Target, a four-helix bundle protein from Bacteroidota: MFDFEKLDVYKKAKTFNSRIRDLLKTTKLDTSTNDQLRRAAFSIVLNLAEGSGRFTKPDRRNFYIISRSSIFECIAILDVLKDESLIEEKEFSEFYNQADELSRMLFTMIKNLQQ

Starting antibody Fv: VH: QVQLQESGAELVRPGASVKLSCKASGYDYIFPRINWVKQRPGQGLEWIGNIYIRVGYTNYNQKFKDKATLTVDKSSNTAYIQLSSPTSEDSAVYYCTRLGEVYYYWGQGTTLTVSA VL: DIQLTQSPALMSASPGEKVTMTCSASSSVMFFYWYQQKPRSSPKPWIYLASNLASGVPARFSGSGSGTSYSLTISSMEAEDAATYYCQQDSFSSLTFGGGTKLELK

Predicted complex (target, then binder):
Amino acid sequence: MFDFEKLDVYKKAKTFNSRIRDLLKTTKLDTSTNDQLRRAAFSIVLNLAEGSGRFTKPDRRNFYIISRSSIFECIAILDVLKDESLIEEKEFSEFYNQADELSRMLFTMIKNLQQ
Amino acid sequence: QVQLQESGAELVRPGASVKLSCKASGYDYIFPRINWVKQRPGQGLEWIGNIYIRVGYTNYNQKFKDKATLTVDKSSNTAYIQLSSPTSEDSAVYYCTRLGEVYYYWGQGTTLTVSA
Amino acid sequence: DIQLTQSPALMSASPGEKVTMTCSASSSVMFFYWYQQKPRSSPKPWIYLASNLASGVPARFSGSGSGTSYSLTISSMEAEDAATYYCQQDSFSSLTFGGGTKLELK
Repeated sequence: MFDFEKLDVYKKAKTFNSRIRDLLKTTKLDTSTNDQLRRAAFSIVLNLAEGSGRFTKPDRRNFYIISRSSIFECIAILDVLKDESLIEEKEFSEFYNQADELSRMLFTMIKNLQQ
Repeated sequence: QVQLQESGAELVRPGASVKLSCKASGYDYIFPRINWVKQRPGQGLEWIGNIYIRVGYTNYNQKFKDKATLTVDKSSNTAYIQLSSPTSEDSAVYYCTRLGEVYYYWGQGTTLTVSA
Repeated sequence: DIQLTQSPALMSASPGEKVTMTCSASSSVMFFYWYQQKPRSSPKPWIYLASNLASGVPARFSGSGSGTSYSLTISSMEAEDAATYYCQQDSFSSLTFGGGTKLELK
């Protein structure tokens, strides 16, 4: 069992990605937008796992920064979709709450690696 | 620096409408979230709920779900708590608090007195 | 909903004594804080993320713990340390406080 599989942040990252994938199944989007959102959400999970496999603090920190930035990319895409009435404000707000928690978990991990 | 400016002390009759405010200023974390906390005289701290200023999304302590309504004015960056049908049980200090970079900033507290 | 249980509810200590108080969570928490509160004052951030001292907190304070078990320690009691201390967790969809430990000067 990999170390990252035990992390609460990894479990929550997978849940966030799964909910994005559910949205993509039930929401008709153009191919480019669908692909961008899918990749951004998956990037959260993949960079978290990649960082956990790194030996040096700077390497681990960099992957966690990319993972966290991908959360913001998801929210930016969702915000545009909300403005275009392609998703409901309620749906956007629920992702917003999840993104806040996940982003704060990664912020704490990144901060702990600065030393 | 994060600052929280709460409305002043209130004295109300039972059942009268009451709405307390908490204005946030200063730069903050991307997801600004205001928590409301109640403290009765000589008692501990009770979380009422929170609200995300930019989107108006709320979470409530189930104990307060029928008592408190949280709202926000995005343009003034102000959060509100409205208490339905106040009773003497609602007499308390009400704090707003917000997570900054690493720890919470607290307002000075608003004292609500519900008199007979 | 995560319950926080602080122990003891009330304690006293003489100047110079070591003080330890505890906070237990009903399930594992990630964001854990301690506050000091004196009468007629708002709670003050004291220890953040379980073990880091907030700005201006004396070095005689320390925090430790993880998961479900946390403690606050004062290495040598001072008169000004008499206060009520609260633990807190944040799960973002909810926020929970312990019942408090009132620390009195003996």

The site lay on the target's helices, mainly from Phe92 to Lys111, with Asp8 and Phe72 also taking part. Binder residues are marked VH or VL and numbered sequentially along each chain; unmarked residues belong to the target. All structures and effects were computed, and none was measured by experiment. Each variant was built on and compared with the best design so far, called the template.

## Variant 1: VL F92I

VL Phe92, in CDR-L3, lay against Asp100, Glu101 and Arg104. With F92I, the binder was predicted to bind about as before, and the template stayed. Isoleucine reached only Glu101, and two CDR-H3 backbone hydrogen bonds to Arg104 disappeared. A new salt bridge from VH Arg54 to Asp79 may have offset these losses.

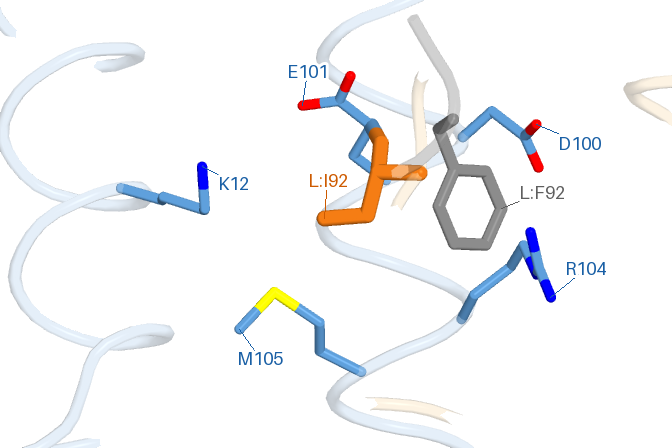
VL F92I near Asp100, Glu101 and Arg104, with the old side chain gray, the new one orange and target residues blue. Dashes in these pictures mark polar contacts in a single prediction; the text goes by what most predictions agree on, which may be fewer bonds.

## Variant 2: VH D28T

VH Asp28, in CDR-H1, had no stable contact with the target. The D28T variant brought no clear predicted gain or loss and was set aside. Threonine also stayed out of contact, which probably explained why removing the charge mattered little.

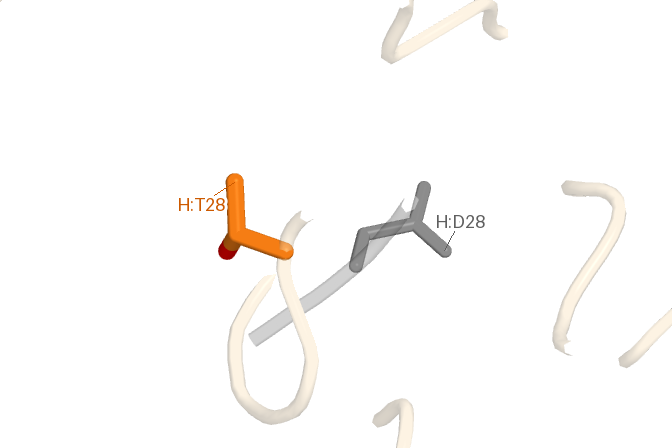
VH D28T, with no target residue close enough to draw.

## Variant 3: VH R54K and VL M30Q

VH Arg54 in CDR-H2 grazed Tyr96, while VL Met30 in CDR-L1 rested on Asp8 and Met105. Predicted binding with R54K and M30Q held, leaving the template unchanged. Lysine remained marginal, and glutamine kept both contacts while hydrogen bonding to Asp8. That bond may only have repaid the cost of taking an amide out of water.

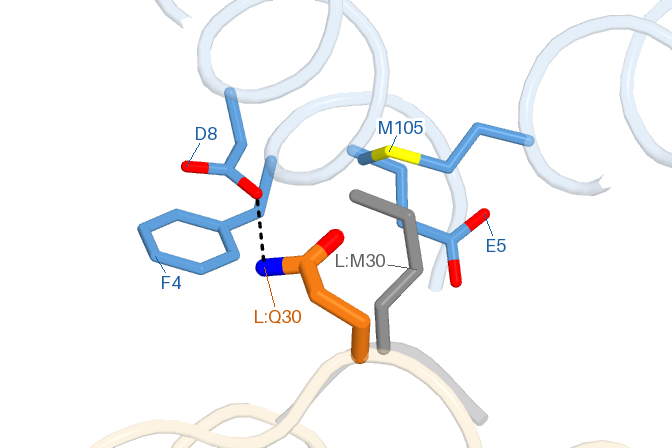
VL M30Q with Phe4, Glu5, Asp8 and Met105.

## Variant 4: VH V102I

VH Val102, in CDR-H3, leaned against Lys111. Carrying V102I, the binder was expected to engage the target as before, and the substitution was not kept. Isoleucine met the same lysine, whose charged side chain apparently gained little from an extra methylene nearby.

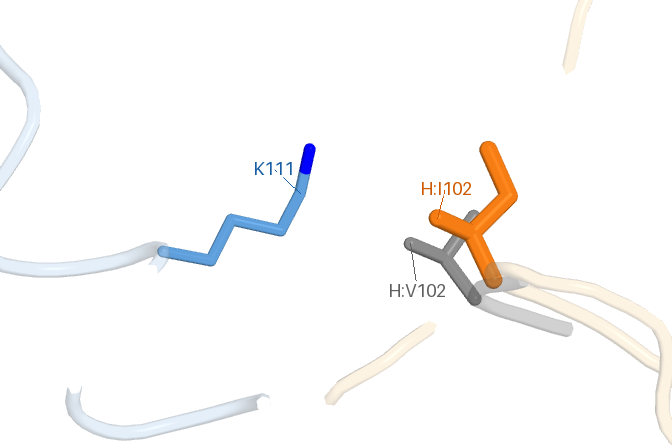
VH V102I beside Lys111.

## Variant 5: VH Y57H and VH E101L

VH Tyr57 in CDR-H2 covered Ser93, Glu94 and Asn97. VH Glu101 in CDR-H3 touched Phe107 and hydrogen bonded to Arg104 through its backbone. The Y57H and E101L variant was dropped, with far worse predicted binding. It could not be placed reliably on the target, so contacts offered no explanation. The smaller ring, the lost negative charge or both could have been responsible.

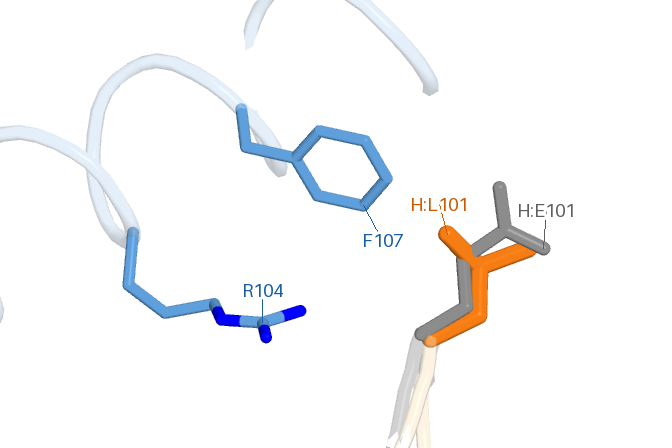
VH E101L with Arg104 and Phe107, the variant laid onto the template's pose.

## Variant 6: VH Y103F and VL F31Y

VH Tyr103 in CDR-H3 made no lasting contact, whereas VL Phe31 in CDR-L1 sat against Arg104 and Met105. Modelled binding with Y103F and F31Y was essentially level, and neither was retained. VH Phe103 stayed unengaged. VL Tyr31 hydrogen bonded to the backbone of Arg104 and Met105, but lost packing at Lys111 and Asp100, along with VH Arg33 nearing the like-charged Arg104, may have cancelled the benefit.

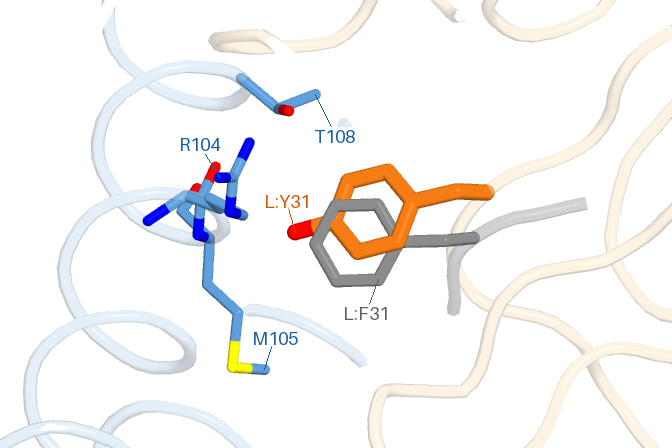
VL F31Y with Arg104, Met105 and Thr108.

## Variant 7: VH N59D

VH Asn59, in CDR-H2, hydrogen bonded to Asn97. With N59D, the binder was predicted to bind more readily and became the template. Aspartate only brushed Asn97, so its own contact did not explain the gain. Elsewhere, VH Arg54 paired with Asp79, VH Val55 reached Ser93 and the VH Ile30 backbone bonded to Tyr96, suggesting that the loops had settled more favorably.

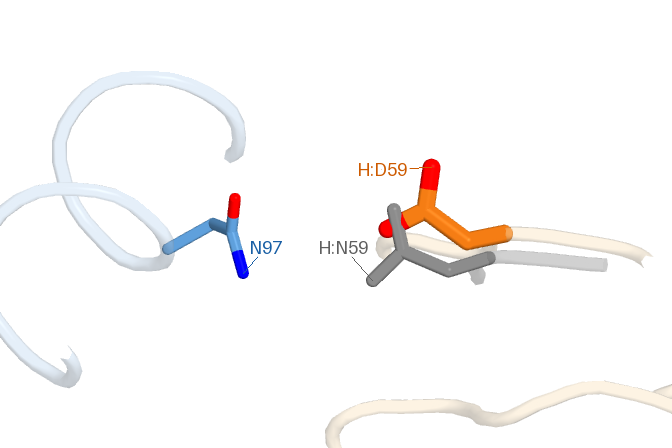
VH N59D beside Asn97.

## Variant 8: VH V102D and VL M30N

In this template, VH Val102 touched Lys111, and VL Met30 touched Glu5, Asp8 and Met105. The V102D and M30N variant showed better predicted binding and was kept as the template. VH Asp102 formed a salt bridge with Lys111, and VL Asn30 hydrogen bonded to Asp8 while staying against Met105. Giving charged target residues polar partners plausibly helped, although neither substitution was tested alone.

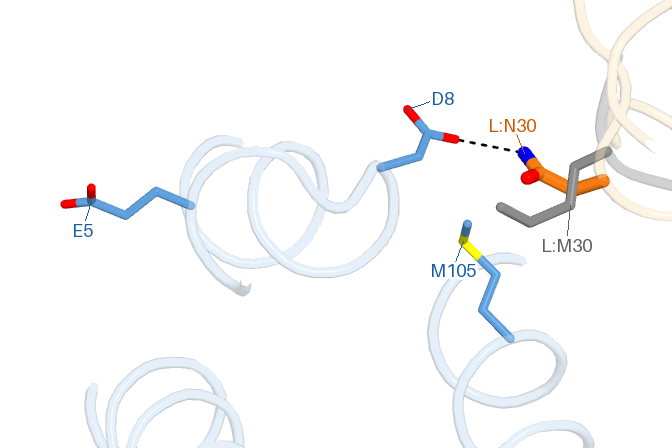
VL M30N with Glu5, Asp8 and Met105.

## Variant 9: VH Y57S

The VH Tyr57 ring spanned Ser93, Glu94 and Asn97. Predicted binding with Y57S worsened sharply, and the template stood. Serine hydrogen bonded to Asn97 but gave up the ring's packing. One polar bond seemed a poor exchange for broad coverage of the helix, even with new VL contacts at Thr108 and Lys111.

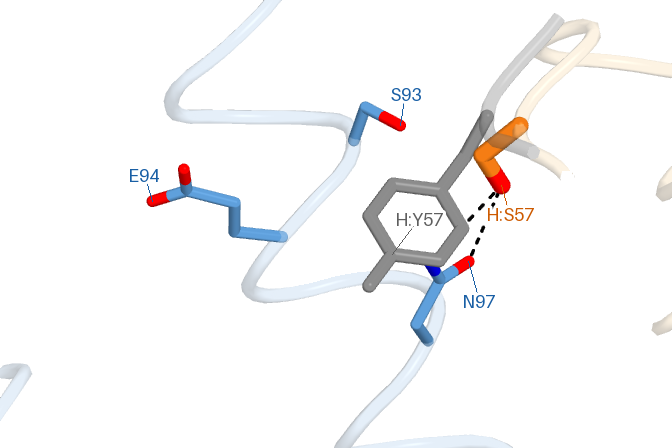
VH Y57S with Ser93, Glu94 and Asn97.

## Variant 10: VH Y52M

VH Tyr52, in CDR-H2, pressed against Tyr96, Asn97 and Asp100 and hydrogen bonded to the latter two. With Y52M, the binder was expected to bind far less readily, and tyrosine was retained. Methionine touched all three residues but made neither bond, and the CDR-H3 backbone bonds to Arg104 also vanished. The position appeared to need the phenolic hydroxyl as well as bulk.

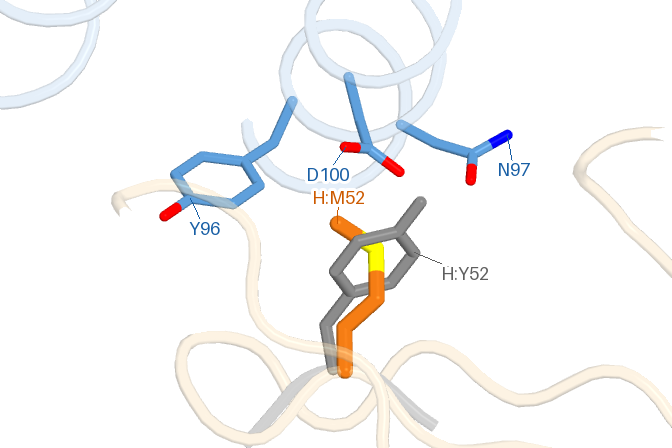
VH Y52M with Tyr96, Asn97 and Asp100.

## Variant 11: VL N30K

VL Asn30 hydrogen bonded to Asp8 and contacted Met105. The N30K variant was about even in predicted binding and was not adopted. Lysine formed salt bridges with Asp8 and Glu101 but approached the positive Lys12. That repulsion, with the loss of the VH Arg33 bridge to Asp100 and the CDR-H3 backbone bonds to Arg104, may have balanced the gains.

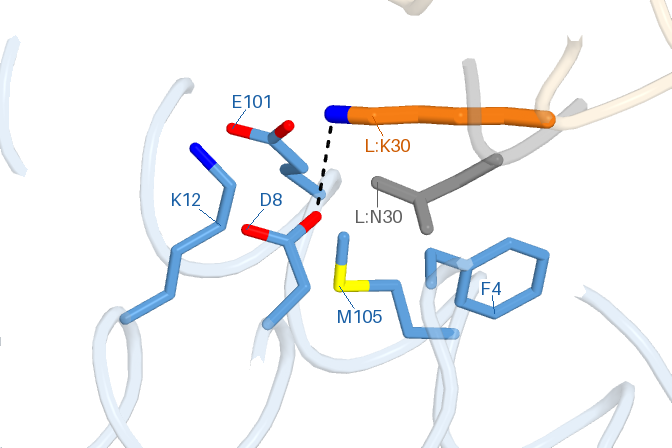
VL N30K with Asp8, Lys12, Glu101 and Met105.

## Variant 12: VH R33F and VH E101D

VH Arg33 in CDR-H1 formed a salt bridge with Asp100, and VH Glu101 contacted Arg104 and Phe107. The R33F and E101D variant was discarded, its computed binding being much worse. No dependable pose emerged from which to read contacts. Removing the charge pair and shortening the acidic side chain were both possible causes.

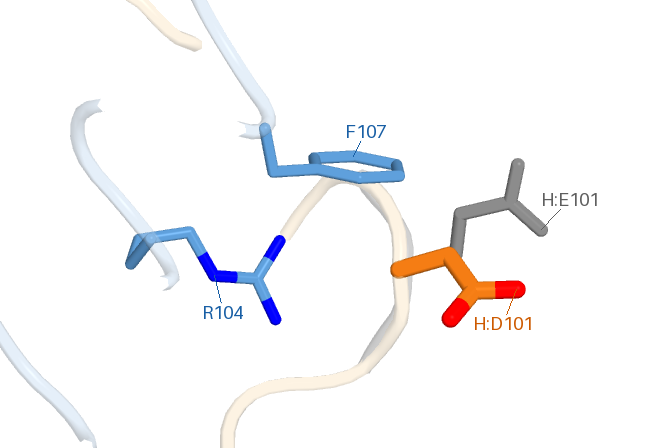
VH E101D with Arg104 and Phe107, the variant laid onto the template's pose.

## Variant 13: VH Y57V

VH Tyr57 still lay across Ser93, Glu94 and Asn97. Modelled binding with Y57V fell steeply, and the template was unchanged. Valine touched only Phe92 and Ser93, and VH Tyr52 lost its packing against Asn97. Like serine, valine was probably too small to replace the ring, despite being hydrophobic.

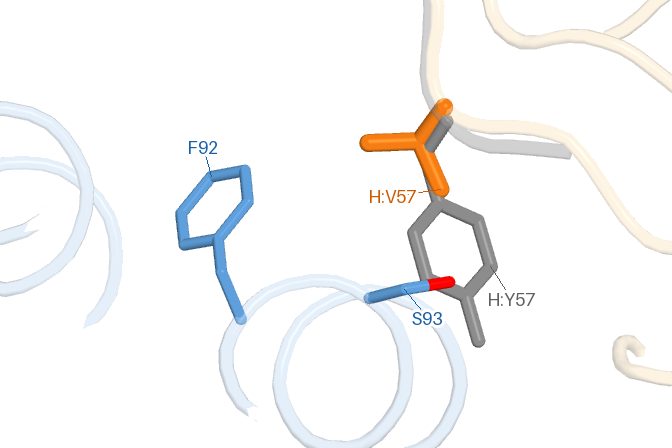
VH Y57V with Phe92 and Ser93, the old binder laid onto the new pose.

## Variant 14: VH P32D

VH Pro32, in CDR-H1, made only glancing contact with Tyr96. Given P32D, the binder was predicted to bind more readily and became the template. Aspartate was equally peripheral, but the VH Ile30 backbone bond to Tyr96, lost in variant 8, returned. Replacing the rigid proline may have let the loop adjust. However, that bond had also appeared in variants that did not improve, so it was an incomplete explanation.

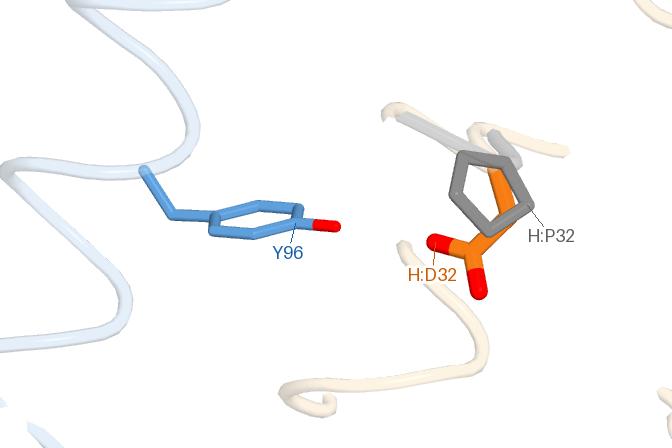
VH P32D beside Tyr96.

## Variant 15: VL F92I

VL Phe92 now made a backbone hydrogen bond to Asn97 besides resting on Asp100, Glu101 and Arg104. This F92I variant was rejected, with far worse predicted binding. Isoleucine kept the three packing contacts but lost the bond, and CDR-H2 shed contacts with Ser93, Glu94 and Tyr96, although VL gained bonds to Arg104. Because the same substitution had been neutral in variant 1, the interface had perhaps come to depend on the phenylalanine for its positioning.

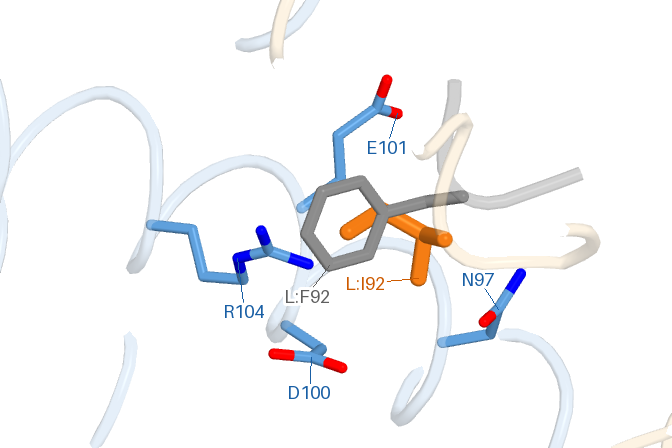
VL F92I with Asn97, Asp100, Glu101 and Arg104.

## The resulting design

The best design was variant 14, which carried VH P32D, N59D and V102D together with VL M30N. Its interface was modelled with confidence, and it was predicted to bind far better than the starting Fv.

Its sequence: VH: QVQLQESGAELVRPGASVKLSCKASGYDYIFDRINWVKQRPGQGLEWIGNIYIRVGYTDYNQKFKDKATLTVDKSSNTAYIQLSSPTSEDSAVYYCTRLGEDYYYWGQGTTLTVSA VL: DIQLTQSPALMSASPGEKVTMTCSASSSVNFFYWYQQKPRSSPKPWIYLASNLASGVPARFSGSGSGTSYSLTISSMEAEDAATYYCQQDSFSSLTFGGGTKLELK

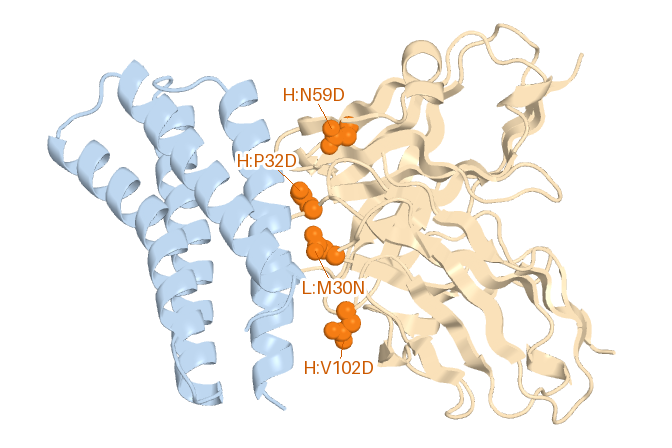
The whole final complex, with the target pale blue, the binder pale orange and side chains that differ from the start as orange spheres.

The predictions favored an aromatic core against the helix from Ser93 to Met105. It comprised tyrosine at VH 52 for hydrogen bonds to Asn97 and Asp100, tyrosine at VH 57 for broad packing, and phenylalanine at VL 92. VH Phe31, never varied, covered Phe72 and Tyr96, while VL 31 accepted phenylalanine or tyrosine.

Around this core, the favored design matched the target's charges: VH Arg33 with Asp100, VH Arg54 with Asp79, and VH Glu101 and VH Asp102 with Lys111. It also offered Asp8 a small amide at VL 30 and carried aspartates at VH 32 and 59, which seemed to act indirectly. The predictions argued against shrinking VH Tyr57, replacing VH Tyr52 or, in the improved interface, VL Phe92 with aliphatic residues, and making either paired substitution involving VH Glu101. New hydrogen bonds or salt bridges often brought no predicted benefit when existing contacts were lost in exchange.